# Side-chain swaps in a nanobody against holo-[acyl-carrier-protein] synthase

The target was holo-[acyl-carrier-protein] synthase from Pseudomonadota: MIIGIGTDIVKISRIHQALTRFGHRFAEKILTEYEMDRFKKHVQPARYLAKRFAVKEAFSKAMGTGIRSPVTWKNIGTTHYPSGAPRLDFSLTLQELVKSRGITHTHLTVTDEENMAIAFVILERD

The starting binder was a 125-residue nanobody: QLQLQESGPGLVKPSETLSLTCTVSGGSIKSLYYYWGWIRQPPGKGLEWIGHILFLGFSDYNPSLENRVTISVDTSKNQFSLKLSSVTAADTAVYYCARFYYSEDDPNKLLFDYRGQGTLVTVSS

Predicted structure:
Amino acid sequence: MIIGIGTDIVKISRIHQALTRFGHRFAEKILTEYEMDRFKKHVQPARYLAKRFAVKEAFSKAMGTGIRSPVTWKNIGTTHYPSGAPRLDFSLTLQELVKSRGITHTHLTVTDEENMAIAFVILERD
Amino acid sequence: QLQLQESGPGLVKPSETLSLTCTVSGGSIKSLYYYWGWIRQPPGKGLEWIGHILFLGFSDYNPSLENRVTISVDTSKNQFSLKLSSVTAADTAVYYCARFYYSEDDPNKLLFDYRGQGTLVTVSS
Repeated sequence: MIIGIGTDIVKISRIHQALTRFGHRFAEKILTEYEMDRFKKHVQPARYLAKRFAVKEAFSKAMGTGIRSPVTWKNIGTTHYPSGAPRLDFSLTLQELVKSRGITHTHLTVTDEENMAIAFVILERD
Repeated sequence: QLQLQESGPGLVKPSETLSLTCTVSGGSIKSLYYYWGWIRQPPGKGLEWIGHILFLGFSDYNPSLENRVTISVDTSKNQFSLKLSSVTAADTAVYYCARFYYSEDDPNKLLFDYRGQGTLVTVSS
């Protein structure tokens, strides 16, 4: 049973402007430690950050909370299956909330085209 | 519809701190695209940008004022604020809060699309 759906669209150019203005400290406020390590090595850092931000916003919308503790940018990560498909990766704190809501399955897709990144999140319970 | 409304004292004594609050309704101040800030218009003069802040705490100020200005955000109240210390008669102006963004065509060009009605602040004994 689907209990939440969220989407977000991000202009990559606006993320690039903020990175140019404030440097890596801007990214550090948004990204998990794992994501930050990959961001530092990424050939298109603004595009990477835009996609990760879209995921975090889409998830917060699917939860119905927006970004508010414990649903925070630092608690919501993206990693990948061995296939390369994206997956949500929660901090221990957020995992407790996800479990308490009865969420048994999460679905994530992320794409980008030209100046836009989009994320889509579905939350299910059995 | 997004709306911005200024509040605060209309009269401030010289050497004291001017303090204003802007309340945002019809939208959230939690945005990575939009900056929240202040402009002022002294009598008979043009608009002067004071500064702006991204809700994560990254601010940028007019260099002529940066020693005296602080802009802060309270996300729990959907508000942002201005403090301007050590005021003189030269700080008498209509103060507006506004939502700013940078042009996609020229990333150094600062624009605003929503503005409050303005509040007159007079610096006088």

The site was mostly helical. The target's helices supplied nonpolar residues (Ile15, Ala18, Phe22, Phe26, Ile30, Phe53 and Trp73) and polar or charged ones (Arg14, Gln17, Arg21, Arg25 and Lys29), joined by Val10 and Lys11 on a strand and Ile67 in a loop. Numbering runs sequentially along each chain rather than following an antibody scheme.

All the structures and binding effects described here were computed, not measured. Each candidate carried one swap and was compared with the working design, the best binder up to that point.

## Y33V

Following Y33V in the binder's CDR1, the complex was predicted to be about equally stable. Tyr33 had hydrogen-bonded to the backbone of target Lys11 and rested against Lys11 and Arg14. Valine kept only the Arg14 contact, and binder Glu104 lost a hydrogen bond to target Ser13. Those interactions apparently added little overall, and the starting design stayed.

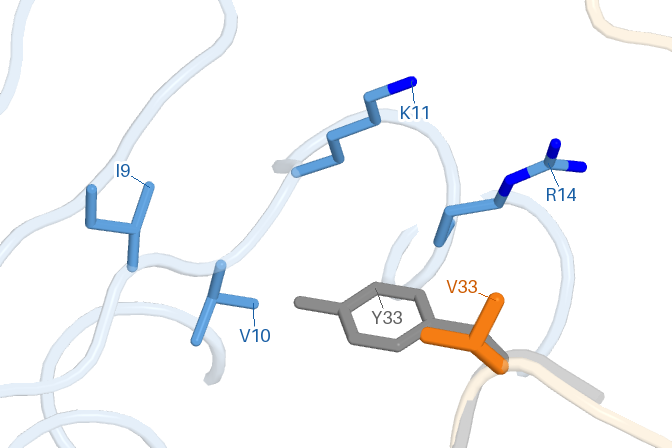
Y33V, with the old side chain in gray, the new one in orange, and target Ile9, Val10, Lys11 and Arg14 in blue. The close-ups each come from a single predicted structure, whose polar contacts are dashed; the text follows the consensus of the predictions, so the two can differ.

## Y33W

The predicted binding verdict on Y33W was steady. Tryptophan spread across target Val10, Arg14, Ile15 and Phe53, while the hydrogen bonds to Lys11 and Ser13 again disappeared. Broader packing brought no clear gain, so the swap was set aside.

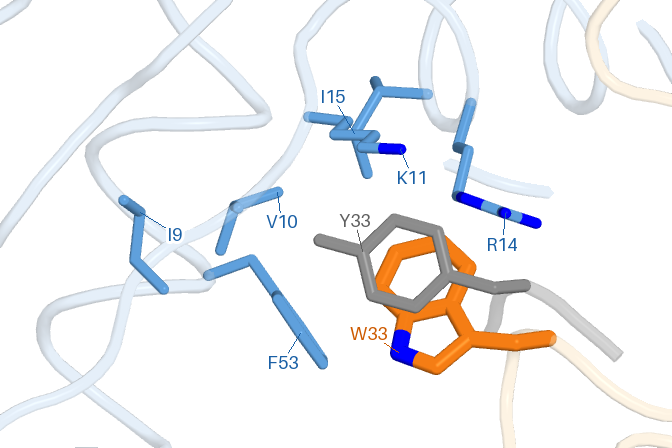
Y33W beside target Val10, Lys11, Arg14, Ile15 and Phe53.

## F58S

Grafting F58S onto the working design loosened its modelled grip. In CDR2, Phe58 had lain against target Phe22, Arg25, Phe26 and Lys29, whereas serine reached only Phe22. A small polar group probably left this largely nonpolar patch poorly covered. Elsewhere, binder Phe55 picked up target Phe53, and binder Glu104 lost its links to Lys11 and Ser13.

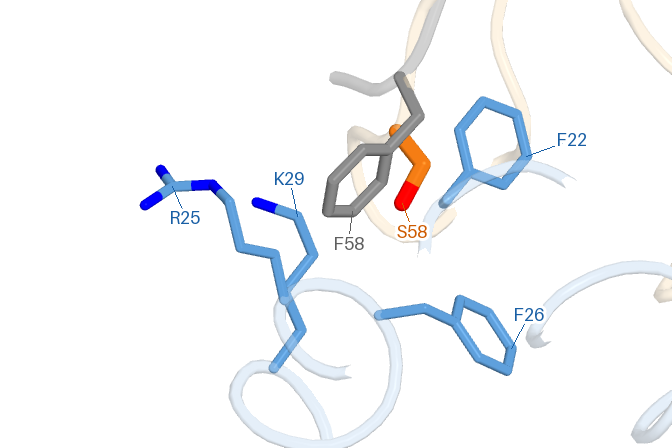
F58S with target Phe22, Arg25, Phe26 and Lys29.

## S103Y

With S103Y in CDR3, the computed complex was less stable. The backbone of Ser103 had hydrogen-bonded to target Gln17. The tyrosine variant could not be placed reliably on the target, so its contacts offered no explanation.

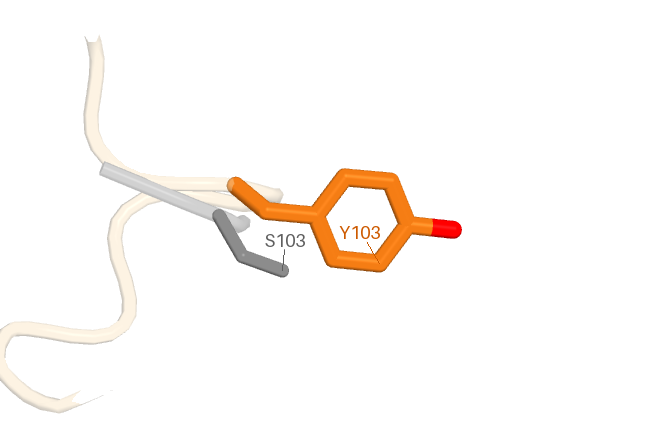
S103Y, with the variant laid onto the earlier design's pose.

## Y33A

For Y33A, the verdict was improved predicted binding, and this candidate became the working design. Alanine touched only target Arg14, giving up Lys11, and binder Glu104 lost its bond to target Ser13. Valine had produced the same pattern without a gain, so the contacts did not explain alanine's advantage.

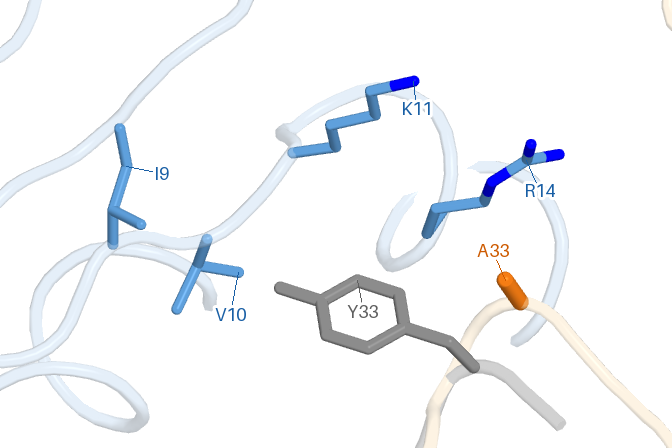
Y33A near target Ile9, Val10, Lys11 and Arg14.

## K30R

Adding K30R to the working design left its predicted grip about the same. Lys30 in CDR1 had only grazed target Ile67. Arginine settled against it and formed a salt bridge with target Glu57, while binder Phe55 gained contact with target Phe53. The cost of pulling charged groups out of water may have offset the new bridge. Lys30 stayed.

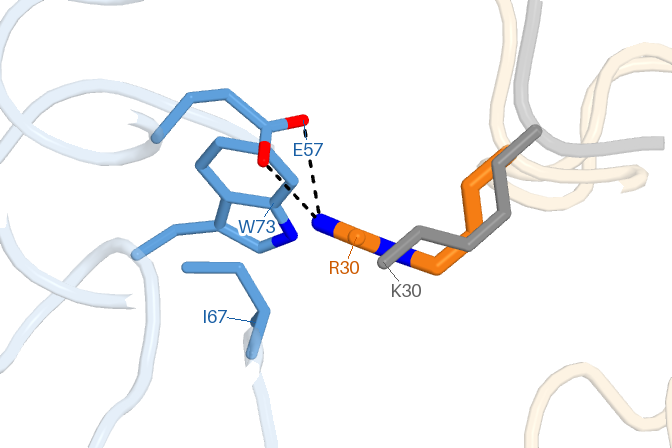
K30R with target Glu57, Ile67 and Trp73.

## E104Y

After E104Y in CDR3, the complex was predicted to be less stable. In the working design, Glu104 only brushed target Lys11 and Arg14, and tyrosine found no lasting partner. Even a loosely placed negative charge may have helped beside those positive residues.

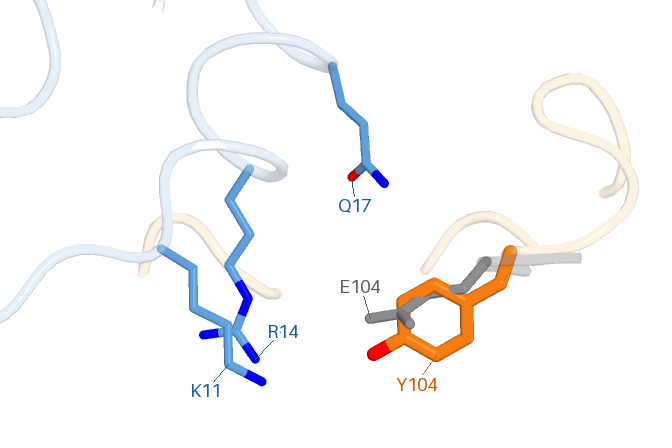
E104Y near target Lys11, Arg14 and Gln17.

## F58L

The computed verdict on F58L was improved binding, and the swap joined Y33A in the working design. Leucine met target Phe22, Arg25, Phe26 and Lys29, just as phenylalanine had. Its branched shape may have fitted better among the aromatic rings and the hydrocarbon stems of arginine and lysine, though the unchanged partners could not establish that.

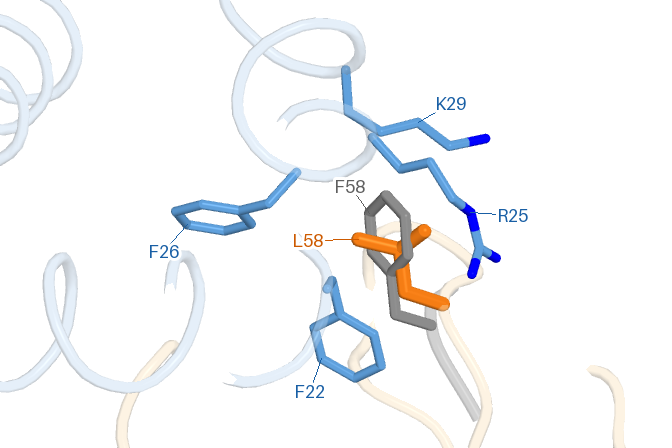
F58L against target Phe22, Arg25, Phe26 and Lys29.

## A33Y

Restoring tyrosine with A33Y left the modelled grip essentially unchanged. Like alanine, it leaned on target Arg14, and its original hydrogen bond to Lys11 did not return. Ala33 was kept, although its earlier advantage was not evident alongside binder Leu58. A swap's value can depend on the rest of the sequence.

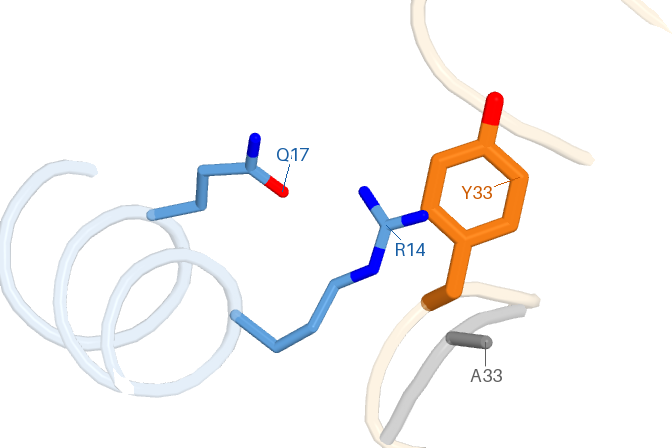
A33Y beside target Arg14 and Gln17.

## L58N

Following L58N, the modelled complex lost stability. Asparagine held on to target Phe22 and Phe26 but lost Arg25 and Lys29. It is close to leucine in size, which suggested that its polar amide was a poor match for this patch.

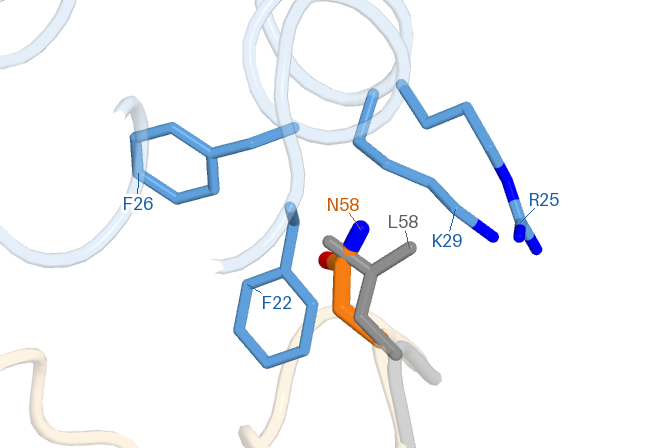
L58N with target Phe22, Arg25, Phe26 and Lys29.

## F55M

For F55M in CDR2, predicted binding was far worse. Phe55 had rested on target Trp73, and the methionine variant yielded no trustworthy binding arrangement. A flexible chain may have been a poor substitute for a rigid aromatic ring, but there were no reliable contacts to check that against.

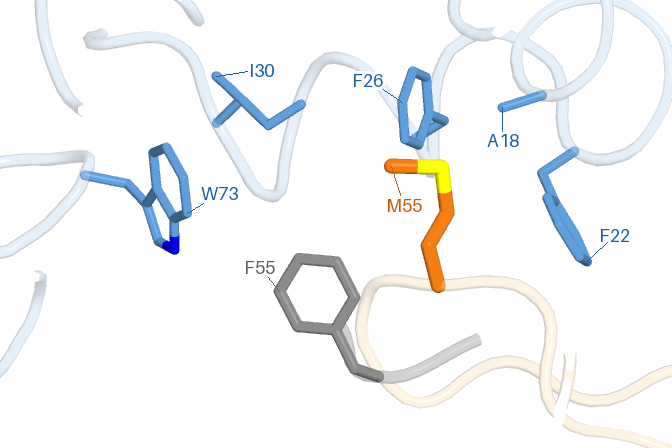
F55M laid onto the earlier design's pose, with target Ala18, Phe22, Phe26, Ile30 and Trp73.

## S59P

Putting S59P into CDR2 made little difference to the predicted grip. Serine had skimmed target Phe22, and proline made only glancing contact with Phe22 and Arg25. The position seemed peripheral, and serine remained.

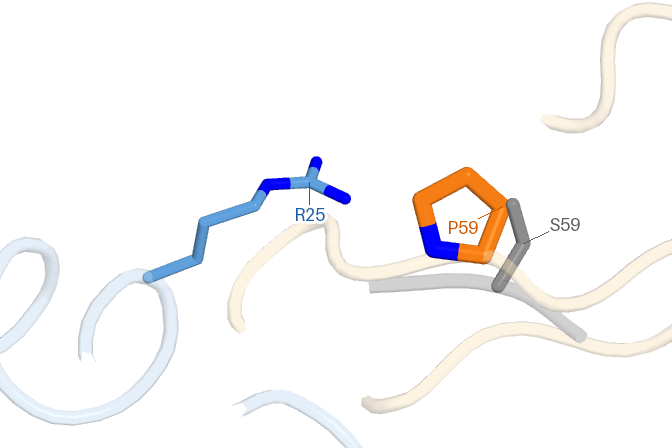
S59P near target Arg25.

## L32F

With L32F in CDR1, the complex was predicted to be far less stable. Leu32 had nestled against target Ile15, Phe26 and Phe53. Phenylalanine kept these and added Arg14 and Ile30, while binder Tyr102 gained a hydrogen bond to target Arg21. The added contacts did not account for the drop, though the larger ring may have crowded a space that suited leucine.

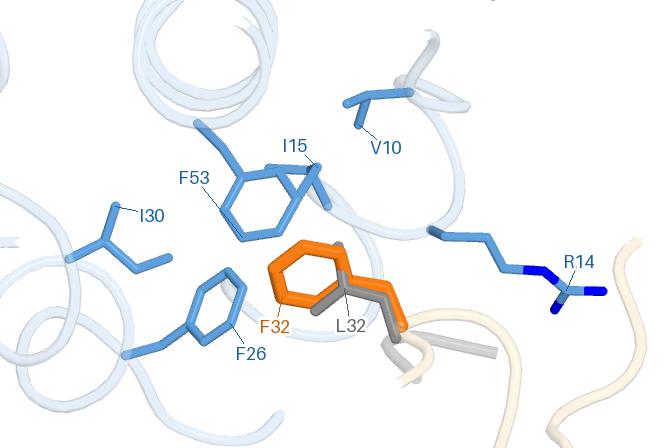
L32F among target Arg14, Ile15, Phe26, Ile30 and Phe53.

## L58T

The verdict on L58T was much weaker predicted binding. Threonine retained target Phe22 and Arg25 but lost Phe26 and Lys29, and a new hydrogen bond from the backbone of binder Ser59 to target Arg25 did not compensate. As with serine and asparagine, a polar residue seemed unable to cover the whole patch.

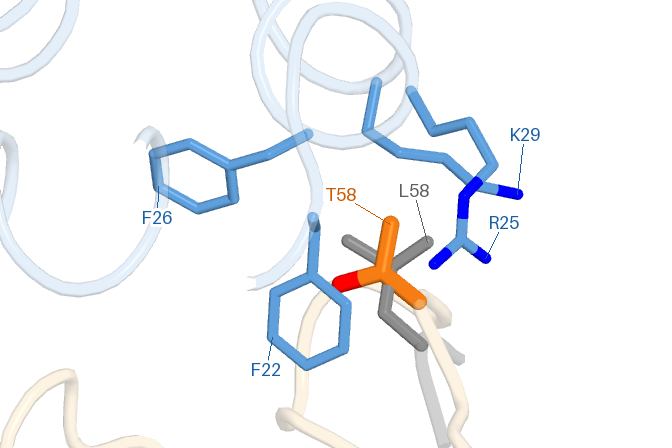
L58T beside target Phe22, Arg25, Phe26 and Lys29.

## L56R

Grafting L56R onto the working design greatly loosened its computed grip. Leu56 in CDR2 had sat among target Phe26, Lys29, Ile30 and Trp73. With arginine the binder shifted, and the new side chain instead met target Tyr34 and formed a salt bridge with Asp37. Binder Pro107 also lost its backbone hydrogen bond to target Arg21. The original nonpolar niche probably could not accommodate a charge.

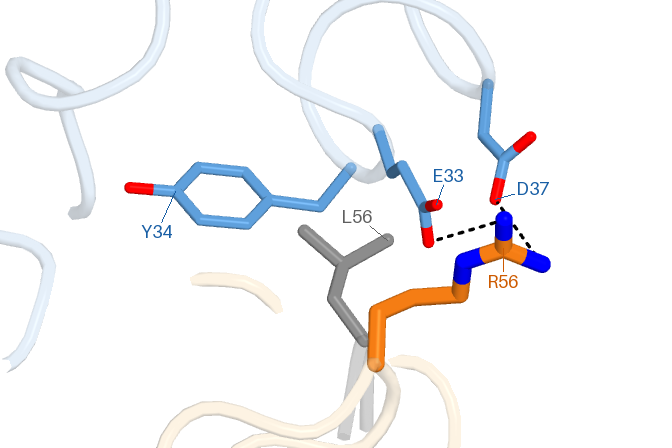
L56R, with the old binder laid onto the new pose, near target Glu33, Tyr34 and Asp37.

## L32E

After L32E, the modelled complex was far less stable. Glutamate kept target Phe53 but lost leucine's contacts with Ile15 and Phe26. Placing a carboxylate among these nonpolar side chains was probably costly.

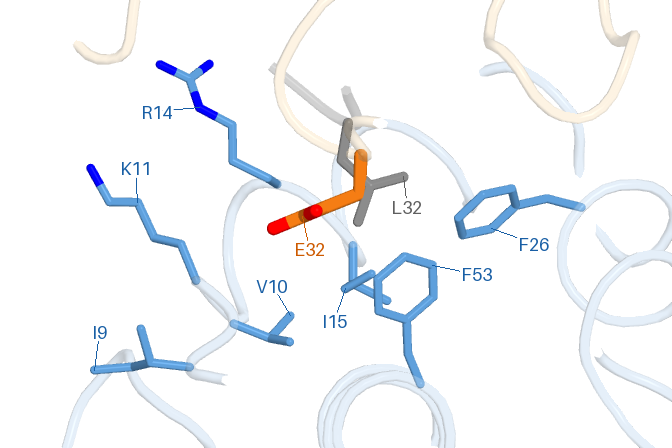
L32E with target residues including Ile15, Phe26 and Phe53.

## The final design: Y33A and F58L

The best design overall carried Y33A and F58L: QLQLQESGPGLVKPSETLSLTCTVSGGSIKSLAYYWGWIRQPPGKGLEWIGHILFLGLSDYNPSLENRVTISVDTSKNQFSLKLSSVTAADTAVYYCARFYYSEDDPNKLLFDYRGQGTLVTVSS

It was predicted to bind far better than the starting nanobody, with moderate confidence in the modelled interface.

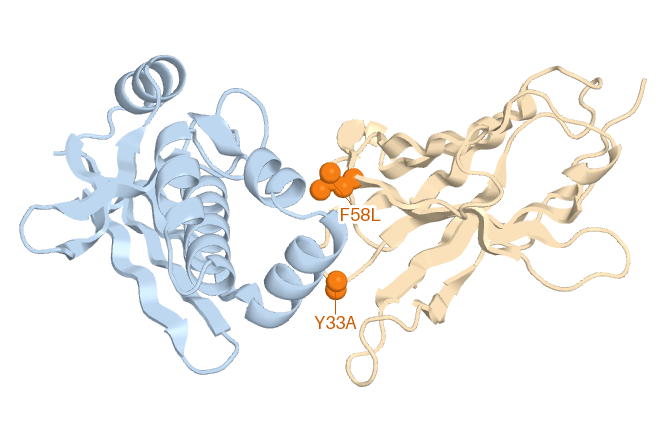
The whole final complex, with the target in pale blue, the binder in pale orange, and the side chains changed by Y33A and F58L as orange spheres.

## What this target wants from a binder

The predictions favored a nonpolar core built from binder positions 32, 55, 56 and 58. Leucine suited position 32, against target Ile15, Phe26 and Phe53, and position 56, against Phe26, Lys29, Ile30 and Trp73. Position 55 favored phenylalanine over methionine beside target Trp73. Position 58 called for a hydrophobic side chain spanning target Phe22, Arg25, Phe26 and Lys29, with leucine ahead of phenylalanine. Binder Tyr35 and Leu54 also lay against target Phe22, but were never varied.

Around that core, the predictions favored keeping binder Ser103 and Glu104, the latter forming a salt bridge with target Lys11 in the final model. Alanine was enough at the tolerant position 33, and positions 30 and 59 each accepted the one alternative tried.

The changes predicted to weaken binding, and so the ones to avoid, were a charge or extra bulk at 32, methionine at 55, arginine at 56, polar residues at 58, and tyrosine at 103 or 104.